Target: TF-B3 domain-containing protein, from the 50 kb inversion clade; its sequence is MDAHHSRRDHILPTRFFKFILNTNLQKIKIPNKFTKIYGGGISNPVFLKPPDGTEWKVHWTKKNGEFWFEKGWKEFTENYSLYHGVLVMFKYEGTSHFDVNILDHSSLEIDYPSYHTCKEEQNLDHSVHESVRSPVPLASAQPSKKRKGEEATPTSLSMNWPRDPRAQVLAKKFVSKSHNPFFTKLIKPVNVVESSMSLPNMDGYFEKKNMNVTLEHGERSWKVKLLGSNNSACRRFSAGWCLFASESELQPGDVCIFELINREDVVFKVHVFKG

Starting binder, the first baseline: DDDDFDDDDEFTFQKILVPVMIMFEQIKEEFDIDDDDDEEVLEEFMEKLEEIIEEGRKDGGPDDDIEKYIEEIEDVIEDMMNFVEKIAEKKERR

This is the structural model for those sequences.
Amino acid sequence: MDAHHSRRDHILPTRFFKFILNTNLQKIKIPNKFTKIYGGGISNPVFLKPPDGTEWKVHWTKKNGEFWFEKGWKEFTENYSLYHGVLVMFKYEGTSHFDVNILDHSSLEIDYPSYHTCKEEQNLDHSVHESVRSPVPLASAQPSKKRKGEEATPTSLSMNWPRDPRAQVLAKKFVSKSHNPFFTKLIKPVNVVESSMSLPNMDGYFEKKNMNVTLEHGERSWKVKLLGSNNSACRRFSAGWCLFASESELQPGDVCIFELINREDVVFKVHVFKG
Amino acid sequence: DDDDFDDDDEFTFQKILVPVMIMFEQIKEEFDIDDDDDEEVLEEFMEKLEEIIEEGRKDGGPDDDIEKYIEEIEDVIEDMMNFVEKIAEKKERR
Repeated sequence: MDAHHSRRDHILPTRFFKFILNTNLQKIKIPNKFTKIYGGGISNPVFLKPPDGTEWKVHWTKKNGEFWFEKGWKEFTENYSLYHGVLVMFKYEGTSHFDVNILDHSSLEIDYPSYHTCKEEQNLDHSVHESVRSPVPLASAQPSKKRKGEEATPTSLSMNWPRDPRAQVLAKKFVSKSHNPFFTKLIKPVNVVESSMSLPNMDGYFEKKNMNVTLEHGERSWKVKLLGSNNSACRRFSAGWCLFASESELQPGDVCIFELINREDVVFKVHVFKG
Repeated sequence: DDDDFDDDDEFTFQKILVPVMIMFEQIKEEFDIDDDDDEEVLEEFMEKLEEIIEEGRKDGGPDDDIEKYIEEIEDVIEDMMNFVEKIAEKKERR
């Protein structure tokens, strides 16, 4: 087989994008433009592969000439807490695999939970509960800081979606000052106009049920409802978030570091860096 | 639990336009796209996106036709990314 020949003559598109809508959380149409080219060769099931290294088995069905992801799709959308307005890129890697990238409302790739909580420091292979003081969000930094090994510009868009470099710098700096678990958020327009904000699930630090947590900023505190999850990669601050954001004067472009300073009462100290 | 928490996220064309504009600018920076001809092609994609969004606004589309316009936007994004990939391949050929 001449792989050299197939690469040069293969100028056909290998990727497509889909917006997540409230109407396609349970099943989603594969674009006709894509399936006209590849529909005869797509295996069933297929595997969706986000950058966190997981694989998601998804079955498609064909109805009236249209292809739909169905069985397995709901589990994928729930695990990553996909919501209306999220953009997902699918890149076909042949027969049975799609590499996927999930972009939030601001077209920034989401922080995949297993990487955002500094999973590389779990090389110690011990209970995370005791040594969570070093959760470096290097997973969120890796795609944009691969300068050494791939010093030339990336040749594939699916590998290096843009991430906010300021949040990465601040997160690195914060690691040297605190051993508490934390996550970082670039405040986007949606975070200041909507009643909720997504955050990593932070598995193992608190229960997955609905609960009230405390956000501290400066000398004040706010009670905020944290919605429970069903093995979702993300959770959401809900009731109380808008009040916190408004009274803390959060603006789009601000970077917040949410430091878990009390695990039992679930208290986050919020460090705000104005943009 | 509270209705405010679950149903406040509704689709609007503005929620699509801003992320796409941000993505477009980030792609130009990431791939160092500064050739005048290449930038003009990317601007043509942006103009096409703006036209689709404006048509969607004129229909006042609550729900029926919104998926059609979203599919058109998705197609333009795909075409733009394929173009950027070809630019990246040309730079490797040097």

Every structure and every binding effect described here is computed, not measured in a laboratory.

### E74D + E78M

Both substitutions fall on the binder's third helix. In the baseline, binder E74 lies against target F17, K18 and F19, forms a salt bridge with K18, and hydrogen-bonds through its side chain to the backbone of F19. Binder E78 rests on target R15 and K33. The first change shortens an acid while keeping its charge; the second swaps an acid for a neutral, greasy side chain.

If E74D + E78M is introduced into the binder, binding to the target is predicted to weaken greatly. The baseline stays as it was. Neither new side chain can be placed reliably against the target, so there are no new contacts to read. Aspartate's shorter reach and the charge lost at 78 could each contribute, and this pair cannot separate them.

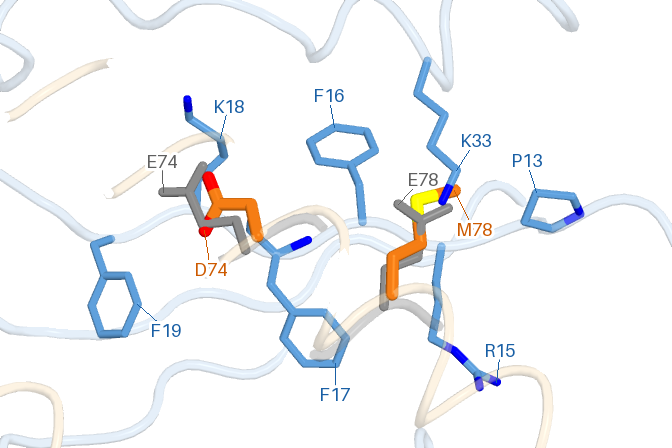
E74D + E78M on the third helix, with the old side chains in gray, the new ones in orange and target residues P13, R15, F16, F17, K18, F19 and K33 in blue. In every panel, a dashed line is a polar contact in that particular model; the text counts only contacts that most of the models share.

### F31Y

Binder F31 sits on the first helix and has no lasting contact with the target. The substitution adds a hydroxyl group to the aromatic ring.

Next to the baseline, the F31Y variant is predicted to bind the target about equally well, and the baseline is kept. Y31 also stays clear of the target, although the modelled pose shifts a little. The likely reason is simple: a small change in polarity matters little to the interface when the residue is not part of it.

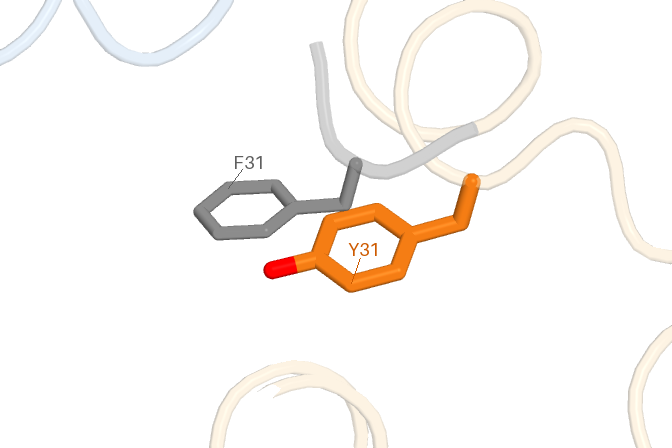
F31Y on the first helix, where no target residue is close enough to be drawn.

### D2E + E10K

D2 lies in the loop at the start of the binder and E10 on its first helix. Neither makes a steady contact with the target. D2E lengthens an acid without changing its charge, while E10K reverses a charge.

The D2E + E10K variant is thought to leave this binder about as able to bind the target as before, so the baseline does not change. E2 still touches nothing, and K10 only grazes target H84. With a slight shift in pose, binder I27 and M81 come to rest on target M159, and E85 on L157. These extra contacts bring no predicted gain, and the contacts alone do not explain why.

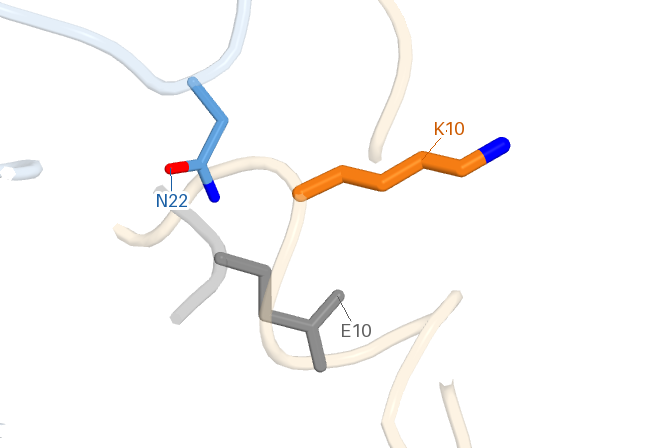
E10K on the first helix, with target residue N22.

### D79N + E92V

Binder D79, on the third helix, forms a salt bridge with target K33. E92, near the end of the same helix, has no steady contact. D79N removes a negative charge but keeps a similar size; E92V replaces an acid with a small hydrophobic side chain.

What D79N + E92V does to binding, by prediction, is leave it about as it is. The baseline carries on. N79 now hydrogen-bonds to K33, and V92 touches nothing. The shifted pose gains packing of binder K86 on target I11 and loses the salt bridge between binder E71 and target K29. Asparagine is still polar enough to partner a lysine, which may be why the loss of charge is tolerated.

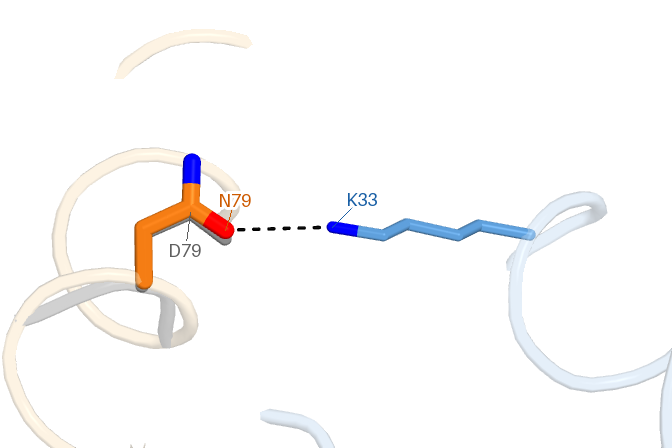
D79N on the third helix, with target residue K33.

### E92D

E92 is changed alone here, from one acid to a shorter one. It has no steady contact with the target in the baseline.

If E92D is introduced into the binder, predicted binding to the target will stay about the same, and the baseline remains in place. D92 makes no steady contact either, and the pose moves only slightly. The charge is unchanged and the position lies outside the working interface, so little effect is to be expected.

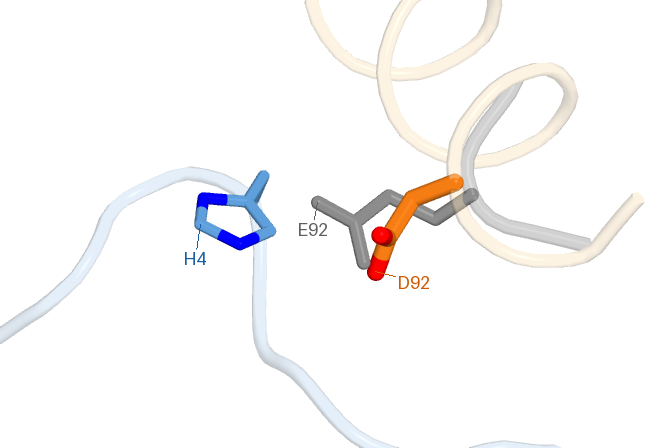
E92D near the end of the third helix, with target residue H4.

### E74D

This design tests one half of an earlier pair by itself. Binder E74 again begins with its packing on target F17, K18 and F19, its salt bridge to K18 and its hydrogen bond to the backbone of F19.

Next to the baseline, the E74D variant is predicted to bind the target far worse, and the baseline is retained. As in the pair, D74 has no dependable placement. E74D is therefore enough by itself to produce a large predicted loss, while the share owed to E78M remains unknown. Because the charge is the same, the likeliest cause is length: aspartate is one carbon shorter and may not serve all of glutamate's contacts at once.

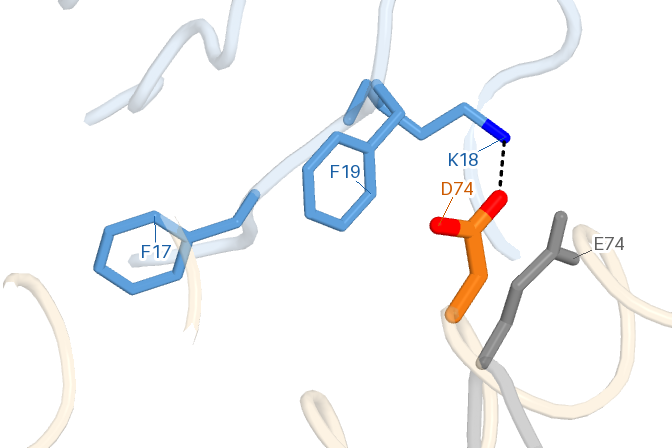
E74D on the third helix, with target residues F17, K18 and F19.

### P19H

Binder P19, on the first helix, packs on target H105 and S107, and its backbone hydrogen-bonds to S107. The substitution brings in a larger, aromatic side chain that is also polar.

The P19H variant is thought to leave this binder far better able to bind the target, and it becomes the new baseline. H19 packs on target F19, L87, L103 and S107, and its side chain hydrogen-bonds to the backbone of G85 and D104. Histidine probably suits this mixed site because its ring can pack against hydrophobic neighbors while its nitrogens take part in hydrogen bonds. The whole pose also differs, so the gain may not be purely local.

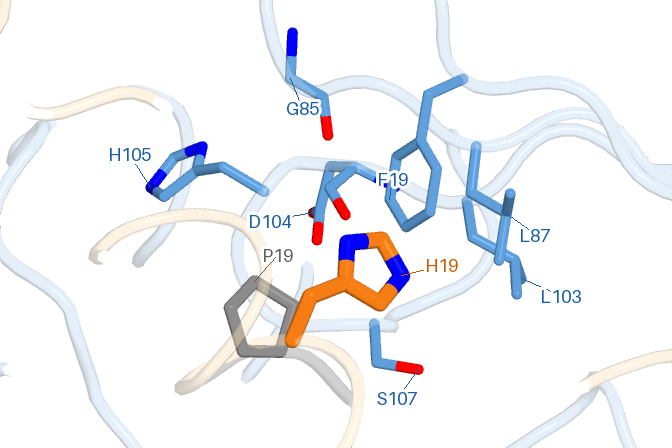
P19H on the first helix, with target residues F19, G85, L87, L103, D104, H105 and S107.

### M23Q

With H19 in place, binder M23 on the first helix lightly touches target L87, L103, S107, M159 and W161. The substitution keeps a long side chain but ends it in a polar amide.

What M23Q does to binding, by prediction, is weaken it severely. The baseline with H19 stands. Q23 hydrogen-bonds to target S107, but its light contacts with the hydrophobic residues are gone, and the pose is different. One hydrogen bond probably does not repay placing a polar group in a largely greasy setting.

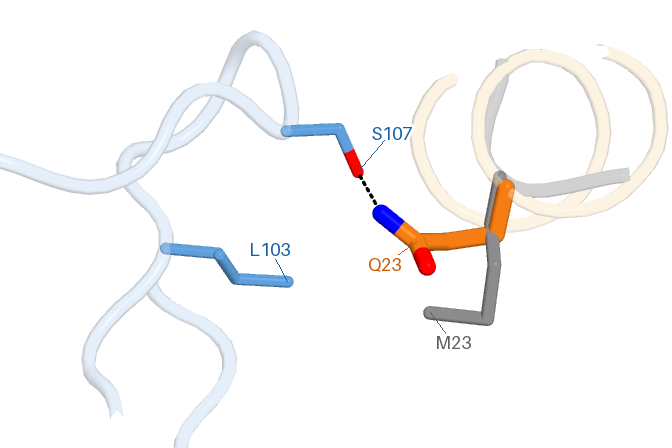
M23Q on the first helix, with target residues L103 and S107.

### M81N

Binder M81, on the third helix, packs on target F17, L157 and M159, and its backbone hydrogen-bonds to R15. Asparagine is shorter and polar.

If M81N is introduced into the binder, binding to the target is expected to stay about the same, so the baseline is unchanged. N81 keeps only its packing on F17, in a different pose. The contact with F17 may be the part that matters most here, though the contacts do not fully explain why losing the others costs so little.

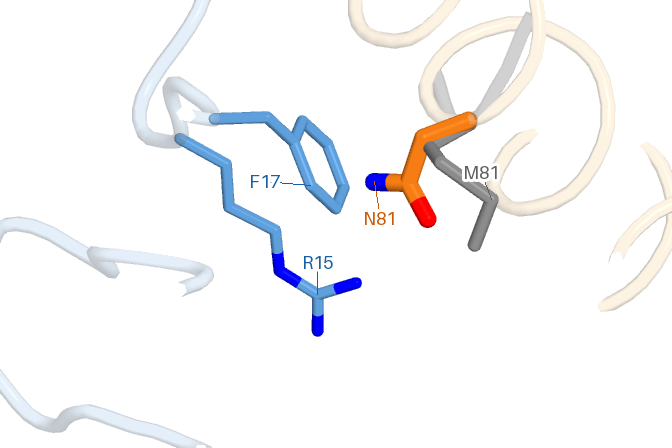
M81N on the third helix, with target residues R15 and F17.

### E29K + E85D

Binder E29, on the first helix, forms a salt bridge with target K188. E85, on the third, forms one with target R15 and packs on L157. E29K reverses a charge; E85D shortens an acid.

Next to the baseline, the E29K + E85D variant is predicted to bind the target about equally well. Nothing is carried forward. K29 has no steady contact, as expected when two positive charges would face each other, and binder I27 loses its packing on target W161. D85 keeps the salt bridge to R15, which may help to hold binding level.

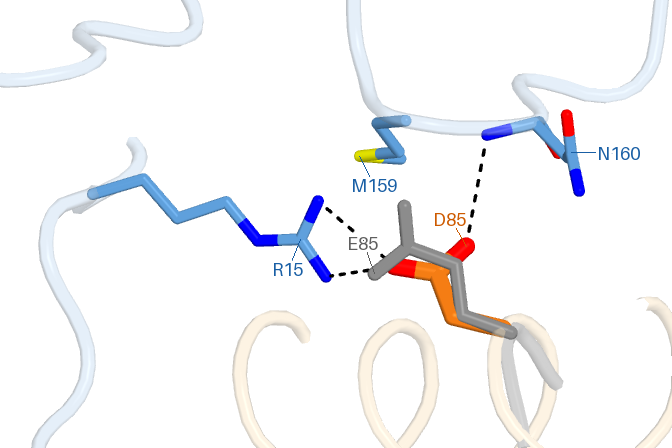
E85D on the third helix, with target residues R15, M159 and N160.

### F5A

Binder F5, early in the first helix, has no steady contact with the target. Alanine removes its aromatic ring.

The F5A variant is thought to leave this binder about as able to bind the target as before, and the baseline holds. A5 touches nothing, and in the shifted pose the salt bridge between binder E29 and target K188 disappears. A ring that does not meet the target can apparently be trimmed at little predicted cost.

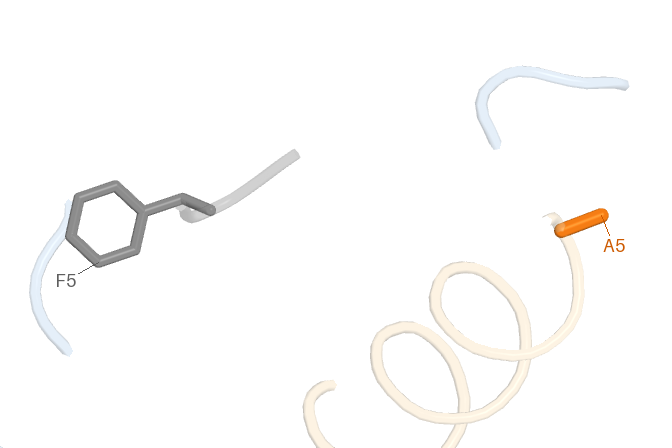
F5A on the first helix, where no target residue is close enough to be drawn.

### D8R + T12I

Both positions are on the first helix. Binder D8 has no steady contact, while T12 packs on target H84 and hydrogen-bonds to it. D8R turns an acid into a long base; T12I trades a hydroxyl group for a larger hydrophobic side chain.

What D8R + T12I does to binding, by prediction, is strengthen it plainly. Both substitutions join H19 in the new baseline. R8 brushes target N22 and H84, and I12 packs on L21 and H84. Elsewhere, binder K15 gains packing on H105 and N82 on P13, while I22 loses S106, I27 loses W161 and E29 loses its salt bridge to K188. The added hydrophobic contact at I12 is a plausible source of the gain, but the two changes were not tested apart.

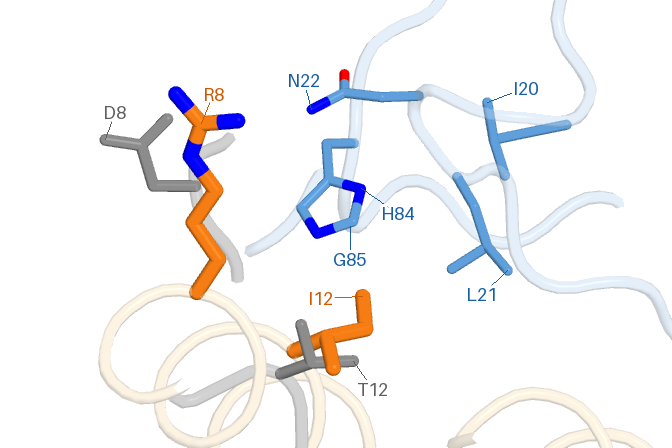
D8R + T12I on the first helix, with target residues I20, L21, N22, H84 and G85.

### E85D

E85D now stands alone, on the baseline carrying R8, I12 and H19. Binder E85 forms a salt bridge with target R15.

If E85D is introduced into the binder, predicted binding to the target will stay about the same, and the baseline is kept. D85 preserves the salt bridge, and binder E74 gains packing on target F17 as the pose shifts. Keeping the negative charge seems to be enough here, even on a shorter side chain.

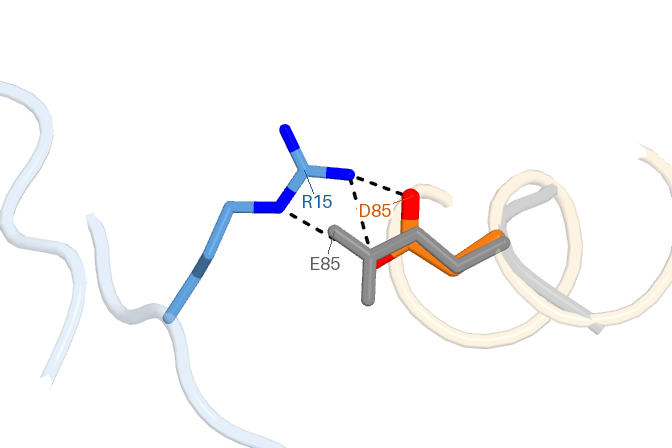
E85D on the third helix, with target residue R15.

### L42V

Binder L42 is on the second helix, away from the target. Valine is slightly smaller and still hydrophobic.

Next to the baseline, the L42V variant is predicted to bind the target about equally well, so the baseline does not change. V42 makes no steady contact, and the pose shifts slightly. A modest trim at a position that does not meet the target gives little reason for binding to change.

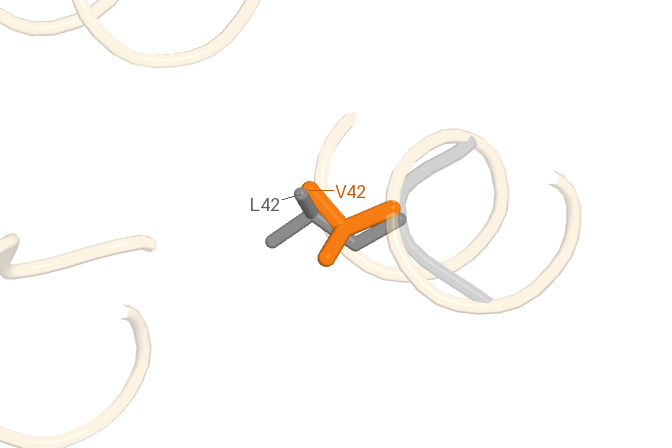
L42V on the second helix, where no target residue is close enough to be drawn.

### What this target wants

The best design overall carries D8R, T12I and P19H, and is predicted to bind far better than the starting binder: DDDDFDDRDEFIFQKILVHVMIMFEQIKEEFDIDDDDDEEVLEEFMEKLEEIIEEGRKDGGPDDDIEKYIEEIEDVIEDMMNFVEKIAEKKERR

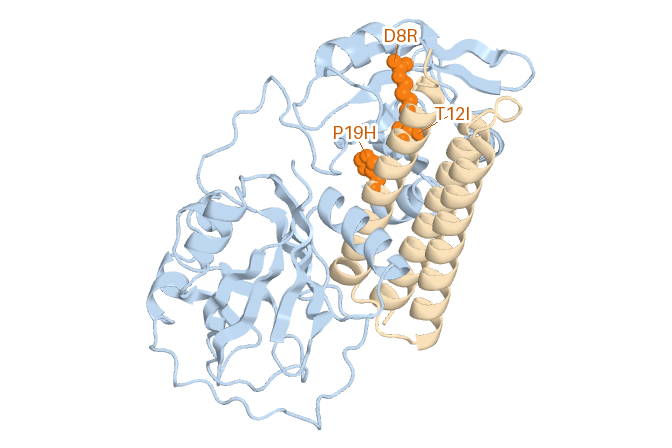
The whole final complex, with the target in pale blue, the binder in pale orange, and the side chains at 8, 12 and 19 as orange spheres.

The predictions favor a binder that presents two helices to this target. On the first, position 19 wants a side chain that can both pack and hydrogen-bond, as histidine does among target F19, L87, L103, S107 and the backbone of G85 and D104. Position 23 favors a hydrophobic side chain such as methionine over glutamine. Isoleucine at 12 looks useful beside L21 and H84, though its benefit is not separated from that of R8.

On the third helix, acids answer the target's basic residues, but not all equally strictly. Position 74 calls for glutamate, and shortening it is the clearest thing to avoid. Position 85 accepts either acid opposite R15. Position 79 seems to accept asparagine opposite K33, though that was tried only alongside E92V. Position 81 tolerates asparagine as well as methionine, at least while contact with F17 remains. Substitutions at positions that do not touch the target, such as 5, 31, 42 and 92, are predicted to change little.